User: My target is a subunit of the eukaryotic trafficking protein particle complex, or possibly one domain of it, and my binder is a nanobody.

Target: MPINAYFVIVAKDCPIYELEISTSKRTDQSQLKQFVLHASLDVVEELQWTTNNLYLKSIDKFNEFNIYGFVTAGNVRFLLLFENDKKNDDTIKNFFSDVFELYIKIQMNPFYELYSPITSQDFDNRVKQLANKYIT

Starting nanobody: EVQLVESGGGLVQAGGSLRLSCAASGSIEVRGSQRWYRQAPGKQRELVASIRRSGSTYYVDSVKGRFTISRDNAENTLYLQMNSLKPEDTAVYYCWDRNARNVHDFYWGQGTQVTVSS

The two are predicted to dock like this:
Amino acid sequence: MPINAYFVIVAKDCPIYELEISTSKRTDQSQLKQFVLHASLDVVEELQWTTNNLYLKSIDKFNEFNIYGFVTAGNVRFLLLFENDKKNDDTIKNFFSDVFELYIKIQMNPFYELYSPITSQDFDNRVKQLANKYIT
Amino acid sequence: EVQLVESGGGLVQAGGSLRLSCAASGSIEVRGSQRWYRQAPGKQRELVASIRRSGSTYYVDSVKGRFTISRDNAENTLYLQMNSLKPEDTAVYYCWDRNARNVHDFYWGQGTQVTVSS
Repeated sequence: MPINAYFVIVAKDCPIYELEISTSKRTDQSQLKQFVLHASLDVVEELQWTTNNLYLKSIDKFNEFNIYGFVTAGNVRFLLLFENDKKNDDTIKNFFSDVFELYIKIQMNPFYELYSPITSQDFDNRVKQLANKYIT
Repeated sequence: EVQLVESGGGLVQAGGSLRLSCAASGSIEVRGSQRWYRQAPGKQRELVASIRRSGSTYYVDSVKGRFTISRDNAENTLYLQMNSLKPEDTAVYYCWDRNARNVHDFYWGQGTQVTVSS
């Protein structure tokens, strides 16, 4: 059965990168995005101050989607939403860690404006490869 | 320990209005978003609306423009104003609250029945 998943990177309460993973035709991505931006970020904003860990584990649930969080020192937030997910935490943590490494390379580019949308096709291709490796 | 008690449900004709209330007893260390869910017969419980501590709100598309979530922090009470009610809004409505510092520390109310007749 295909697993519906959604990955988003959020900076300054704005999505700077989005990826739809293993979509069904009936998933409303606008609804998932709005839930993240207006409901789930409260938990991330509070939880990040109670732990030294970047990986926050499961932070929320929306219908059948479990939501996992990861926060960088610069308050860039990575959110992964799985429909009907049973994956273990190590797999999800490794996905976040590998995407974070790719993000660090974007951030090290002196022409990249911090917190702006990520438009690199190479970044998008590599994140898709990581999603295939860990999520699907 | 936190207990949530909903009130304000009932029978209403299509097009009518109801205001649900959720009173909380006790305190939550650091409150996250507060929410209303509903469960129609034979269906799974679904999110209806959410309000962040900041006051930012979220609504599912089926209720957007008709329902308004709000809260009174002084009275420790969450509200859902439901206008232009439709038969498909018929459900048990539940309030939900959570300690933002522990995502597994959350609370459900007992539910209040809303029935919308055609």

Where is the site?

Reply: It spans a helical stretch of the target from Gln31 to Thr50 and a strand from Ile59 to Phe62, with adjoining loop residues. Numbering is sequential along each chain, without an antibody scheme. All structures and binding effects here are computed, not measured. Each trial mutates the nanobody and is compared with the reference, the best design so far.

User: The first trial puts proline in place of Arg98 and leucine in place of Arg101, both in CDR3. What happens?

Reply: On the target, Arg98 packs against Val43, hydrogen-bonds to the Ile59 backbone and forms a salt bridge with Asp60, while Arg101 rests on Thr50. Predicted affinity decreases, and no reliable pose emerges. Losing two positive charges beside an acidic surface may be responsible.

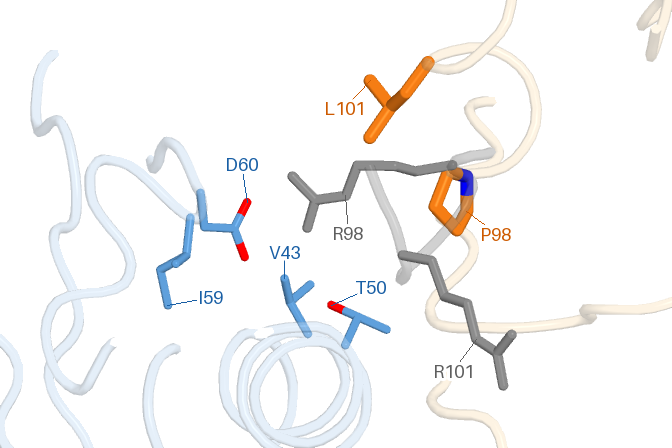
Pro98 and Leu101, overlaid on the earlier pose near target Val43, Thr50, Ile59 and Asp60, with old side chains gray, new ones orange and target residues blue. Throughout, dashed lines are the polar contacts of just the one model drawn; the text goes by what most predictions agree on, which may be fewer bonds.

User: What about glycine in place of Ser50, in CDR2, with tyrosine in place of Arg98?

Reply: Ser50 only grazes target Ala39, and Arg98 pairs with target Asp60. This variant is predicted to bind worse, with an uncertain pose. Tyrosine cannot form that salt bridge, though glycine could also loosen CDR2.

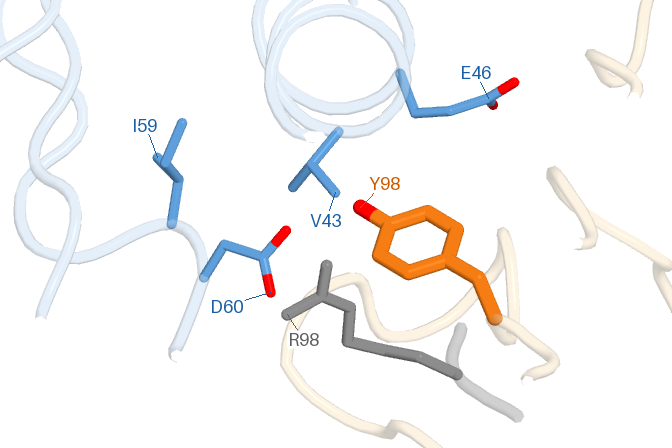
Tyrosine in place of Arg98, near target Val43, Glu46, Ile59 and Asp60.

User: And threonine in place of both Arg53 and Arg98, plus leucine in place of Val103?

Reply: Besides Arg98's contacts, this involves Arg53 in CDR2, whose backbone hydrogen-bonds to target Asp42, and Val103 in CDR3, which packs on target Ile59. The result is inferior by the score. Without a trustworthy pose, the cause is unclear.

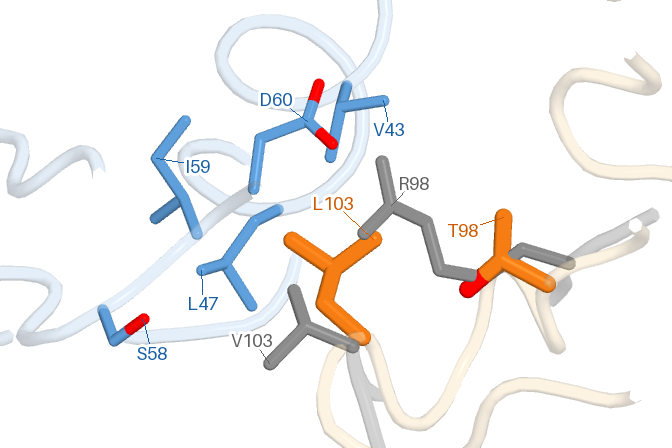
Thr98 and Leu103, near target Val43, Leu47, Ser58, Ile59 and Asp60.

User: Suppose it is serine in place of Arg53 and tyrosine in place of Arg98?

Reply: These arginines meet the target's acidic Asp42 and Asp60, respectively. Predicted affinity is lower, and the placement is again unreliable. Every variant so far removes Arg98, suggesting that it helps hold the starting pose, but none changes it alone.

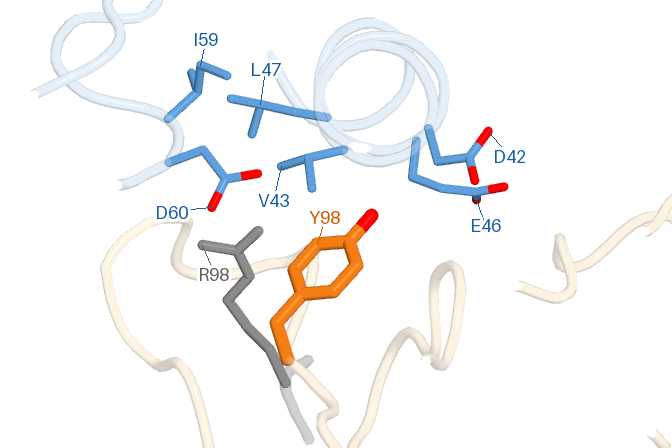
Tyrosine in place of Arg98, among target Asp42, Val43, Glu46, Leu47, Ile59 and Asp60.

User: How does asparagine in place of Val30 fare, with glutamate in place of Ala100?

Reply: Val30 in CDR1 brushes target Glu46, and Ala100 in CDR3 packs against it. Predicted affinity decreases, so the starting design remains the reference. No dependable pose is found, but repulsion between the two glutamates is plausible.

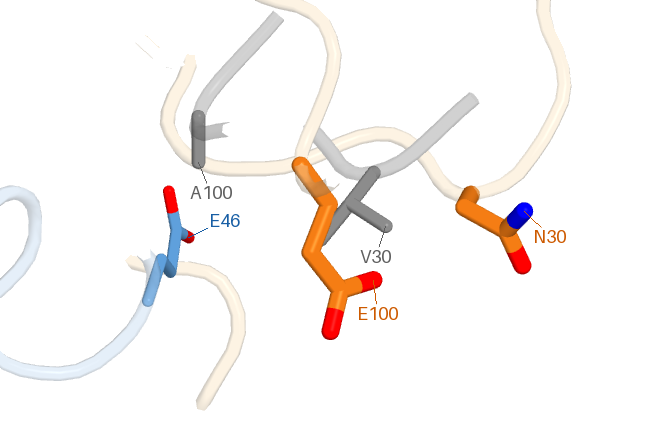
Asn30 and Glu100, beside target Glu46.

User: Next is tryptophan in place of Ser50 and leucine in place of Tyr58.

Reply: Ser50 hardly reaches target Ala39, while Tyr58, also in CDR2, lies against target Gln34, Phe35 and Phe62. The pair is predicted to bind better and becomes the reference.

Trp50 packs on target His38, Ala39 and Phe62 and hydrogen-bonds to Asp42. Leu58 contacts target Gln34, Phe35 and His38. The nanobody's Ser33 and Arg98 also engage target Asp42, and its framework Leu47 gains a backbone hydrogen bond to target Asn63, though Leu47 and Arg101 lose some packing. The large ring probably fills space that serine leaves empty, perhaps helped by the smaller neighbor.

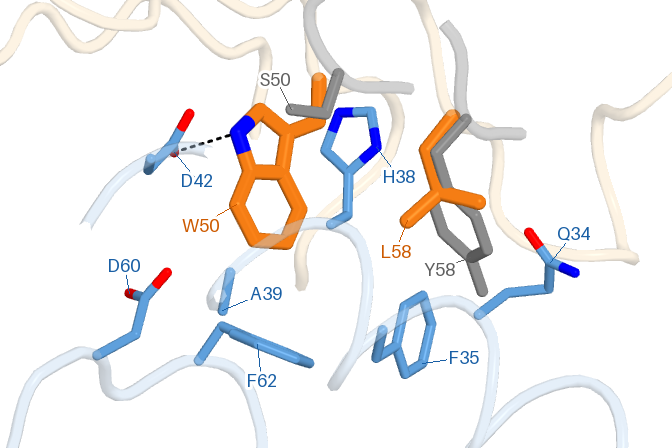
Trp50 and Leu58, with target Gln34, Phe35, His38, Ala39, Asp42, Asp60 and Phe62.

User: What comes of valine in place of Arg52, glutamate in place of Ser56 and proline in place of Val103?

Reply: Arg52 lies along target His38, Leu41 and Asp42 and forms a salt bridge with Glu45. Ser56 skims target His38, and Val103 now touches target Glu46. Predicted affinity increases, and all three mutations carry forward.

The pose shifts. Val52 packs on target Phe35 and Ala39, Glu56 on Phe35, and Pro103 on Glu46 and Leu47. Trp50 trades target His38 for Phe35, and the nanobody's Arg35 gains a hydrogen bond to the target's Lys61 backbone. Closer nonpolar packing around Phe35 may outweigh the lost salt bridge.

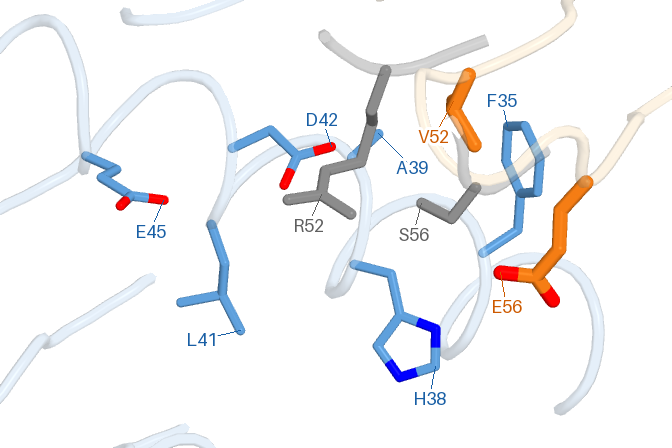
Val52 and Glu56, with target Phe35, His38, Ala39, Leu41, Asp42 and Glu45.

User: Then tyrosine in place of Trp50 and leucine in place of Val52?

Reply: Both current residues sit on target Phe35 and Ala39, and Trp50 also reaches Phe62. By the score, this variant is inferior. Tyr50 keeps both phenylalanines and hydrogen-bonds to target Asp60, but leaves Ala39. Leu52 adds target His38. Despite the new contacts, tryptophan and compact valine may simply fit this patch more closely.

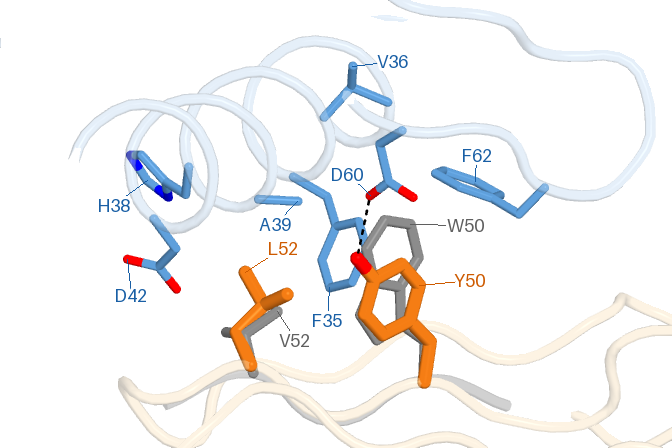
Tyr50 and Leu52, with target Phe35, Val36, His38, Ala39, Asp42, Asp60 and Phe62.

User: What about tyrosine in place of Arg35 and valine in place of Glu56?

Reply: Arg35, in CDR1, bridges to target Asp60 and hydrogen-bonds to the Lys61 backbone. Glu56 rests on target Phe35. Predicted affinity is far lower, with no credible pose. Tyrosine lacks arginine's charge, so the hold on the strand is probably lost, though valine may contribute.

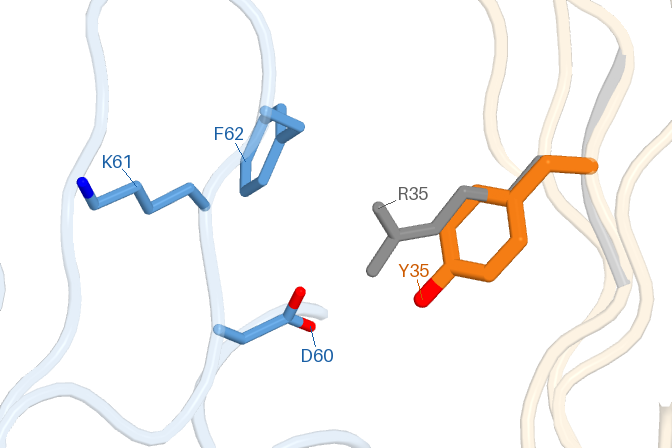
Tyrosine in place of Arg35, overlaid on the earlier pose by target Asp60, Lys61 and Phe62.

User: And asparagine in place of Arg35, with tyrosine in place of Arg53?

Reply: Arg35 holds the target's strand, while Arg53 now packs on target Asp42 and pairs with Glu45. The variant is predicted to bind much worse, and its pose is unresolved. Both salt bridges become impossible, and either loss could matter.

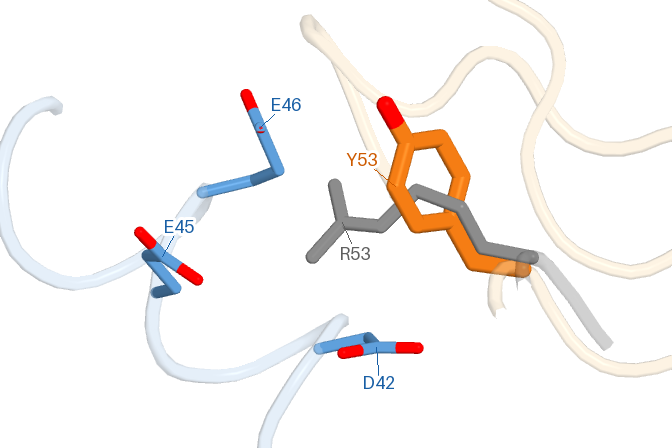
Tyrosine in place of Arg53, overlaid on the earlier pose by target Asp42, Glu45 and Glu46.

User: Now take aspartate in place of Ser54 and valine in place of Phe106.

Reply: Neither Ser54 in CDR2 nor Phe106 in CDR3 touches the target consistently. Predicted affinity increases greatly, making this the reference. Asp54 packs against target His38 and hydrogen-bonds to it, while Val106 makes no steady contact. Glu56 and Arg98 lose some packing. A carboxylate suits histidine's hydrogen-bond donor, but that may not explain so large a gain, and Val106 could act indirectly.

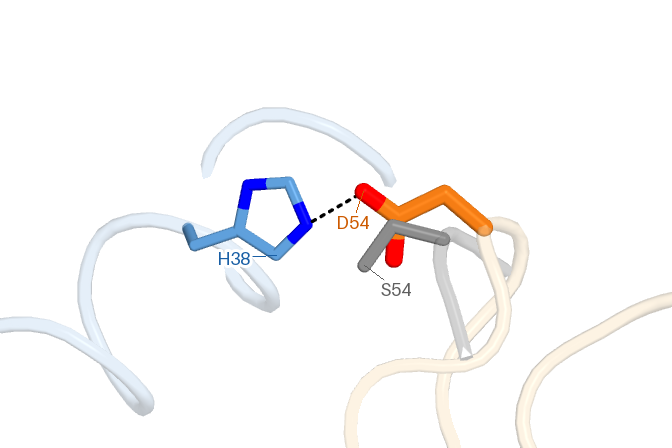
Aspartate in place of Ser54, beside target His38.

User: What follows from glutamine in place of Thr57 and isoleucine in place of Leu58?

Reply: Thr57 grazes target Phe35, and Leu58 packs on target Leu32 and Phe35. Predicted affinity decreases sharply. Gln57 has no stable contact, and Ile58 trades target Leu32 for His38. Glu56 gains a hydrogen bond to that histidine, but Arg35 loses its backbone bond to the target, and Val52 and Asp54 lose packing. Isoleucine's branching near the backbone may unsettle CDR2, although glutamine could share the blame.

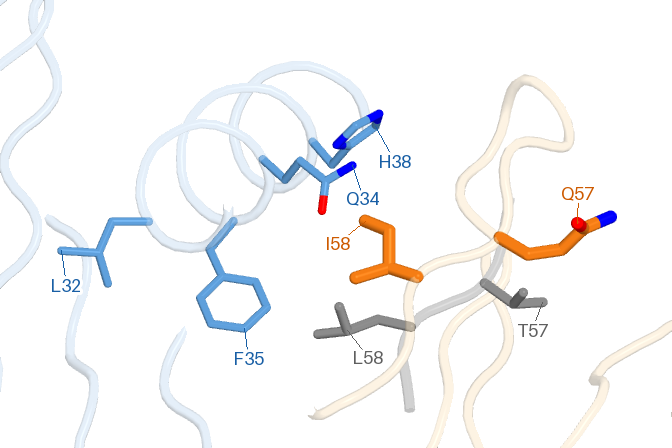
Gln57 and Ile58, with target Leu32, Gln34, Phe35 and His38.

User: How about arginine in place of Val52, serine in place of Glu56 and phenylalanine in place of Leu58?

Reply: Val52 covers target Phe35 and Ala39, Glu56 lightly touches Phe35 and His38, and Leu58 meets Leu32 and Phe35. The combination is far inferior by the score.

The pose moves. Arg52 returns to target His38, Leu41 and Asp42, Ser56 has no steady partner, and Phe58 packs on target Gln34, Phe35 and His38. Trp50 leaves target Phe62, and the nanobody's Arg35 and Leu47 lose their hydrogen bonds to target Lys61 and Asn63. The bulkier residues seem to draw the nanobody away from the strand.

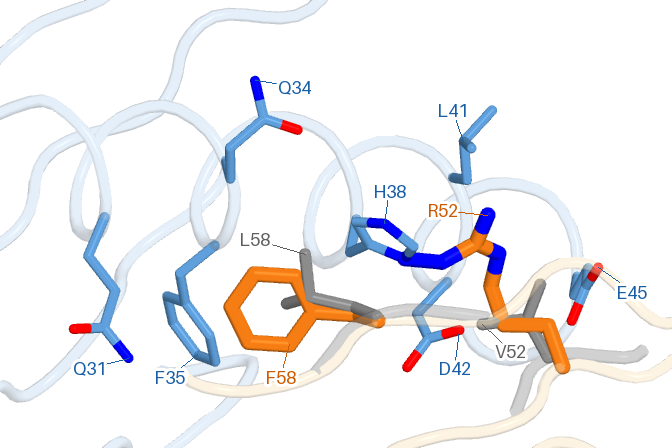
Arg52 and Phe58, with the old binder overlaid on the new pose, near target Gln31, Gln34, Phe35, His38, Leu41, Asp42 and Glu45.

User: What happens with histidine in place of Arg98 and valine in place of Pro103?

Reply: Arg98 has its salt bridge to target Asp60, and Pro103 packs on target Val43, Glu46 and Leu47. Predicted affinity is higher, and this becomes the reference.

His98 only brushes target Val43, while Val103 packs on target Leu47 and Ile59. Trp50 gains target Val36, Val30 settles on target Glu46, and Glu56 hydrogen-bonds to target His38, though Asp54 and the nanobody's His104 lose packing. Arg98 appears dispensable in this pose, perhaps because Arg35 already pairs with target Asp60.

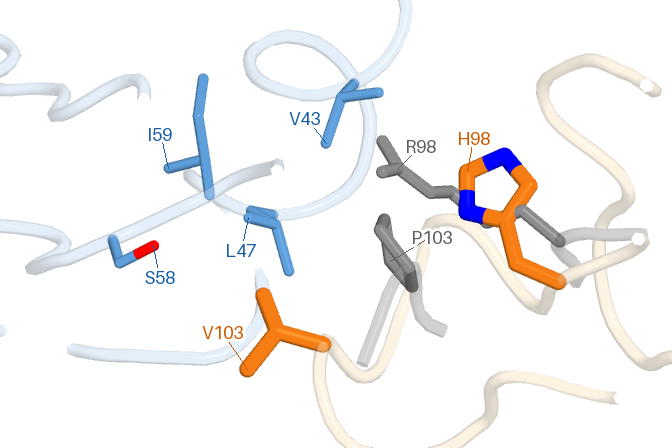
His98 and Val103, with the old binder overlaid on the new pose, near target Val43, Leu47, Ser58 and Ile59.

User: And tyrosine in place of Arg53, with phenylalanine in place of Asn102?

Reply: Arg53 packs on target Asp42 and Glu46, hydrogen-bonding to the former's backbone and forming a salt bridge with the latter. Asn102 in CDR3 just reaches target Leu47. This variant is predicted to bind far worse. It adopts a different pose in which neither new ring has a lasting contact, suggesting that Arg53 helps position the nanobody.

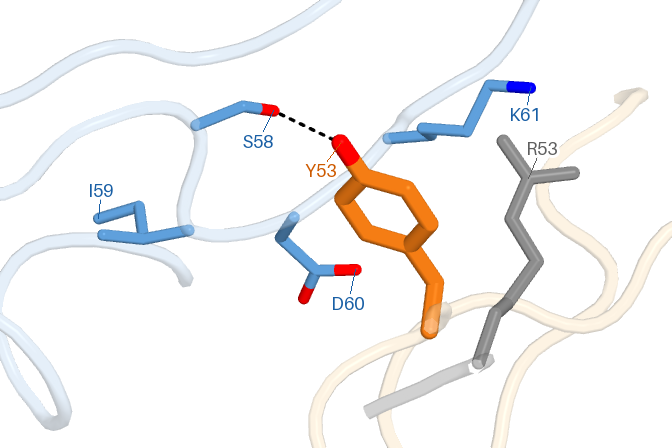
Tyrosine in place of Arg53, with the old binder overlaid on the new pose, near target Ser58, Ile59, Asp60 and Lys61.

User: What about alanine in place of Arg53 and leucine in place of Glu56?

Reply: Arg53 engages target Asp42 and Glu46, and Glu56 both packs on and hydrogen-bonds to target His38. Predicted affinity is much lower, and no convincing pose remains. Neither nonpolar side chain can make those polar contacts, which likely accounts for the loss.

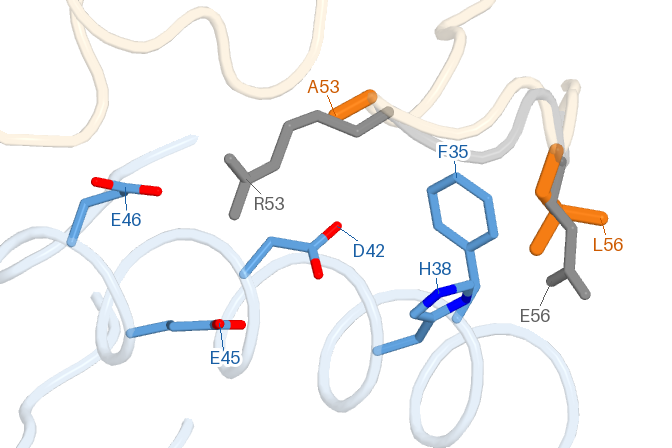
Ala53 and Leu56, overlaid on the earlier pose by target Phe35, His38, Asp42, Glu45 and Glu46.

User: Which design is best overall?

Reply: The reference from the His98 and Val103 trial has a confidently modelled interface and is predicted to bind far better than the start. It carries Trp50, Val52, Asp54, Glu56, Leu58, His98 and Val106, with the original Val103 restored.

Final nanobody: EVQLVESGGGLVQAGGSLRLSCAASGSIEVRGSQRWYRQAPGKQRELVAWIVRDGETLYVDSVKGRFTISRDNAENTLYLQMNSLKPEDTAVYYCWDHNARNVHDVYWGQGTQVTVSS

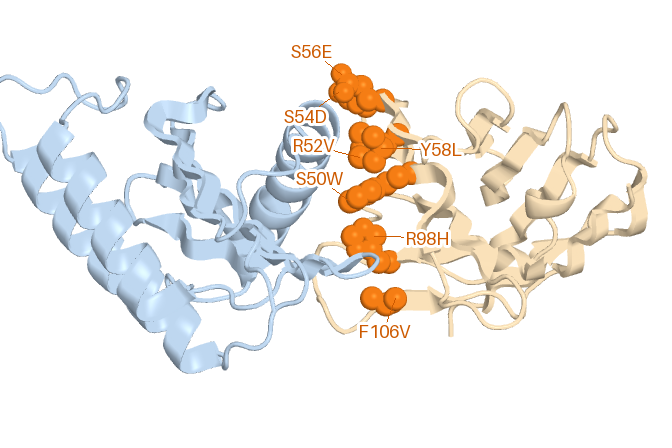
The final complex, with the target pale blue, the nanobody pale orange and side chains that differ from the start as orange spheres.

User: So what does this target want from a binder?

Reply: The predictions favor a nonpolar core with polar anchors, though mutations always come in groups, so individual credit is inferred. On the nanobody, large aromatic Trp50, compact Val52 and Leu58 together cover the target's Phe35, Val36, Ala39 and Phe62. Val103 adds nonpolar packing on target Leu47 and Ile59.

Around that core, they favor arginines facing the target's acids: Arg35 at Asp60, Arg53 at Asp42 and Glu46, and Arg101 at Glu46. Target His38 suits hydrogen-bond acceptors such as Asp54 and Glu56.

They disfavor removing Arg35 or Arg53, placing an acid at position 100 beside target Glu46, enlarging Val52, or exchanging Leu58 for isoleucine or phenylalanine.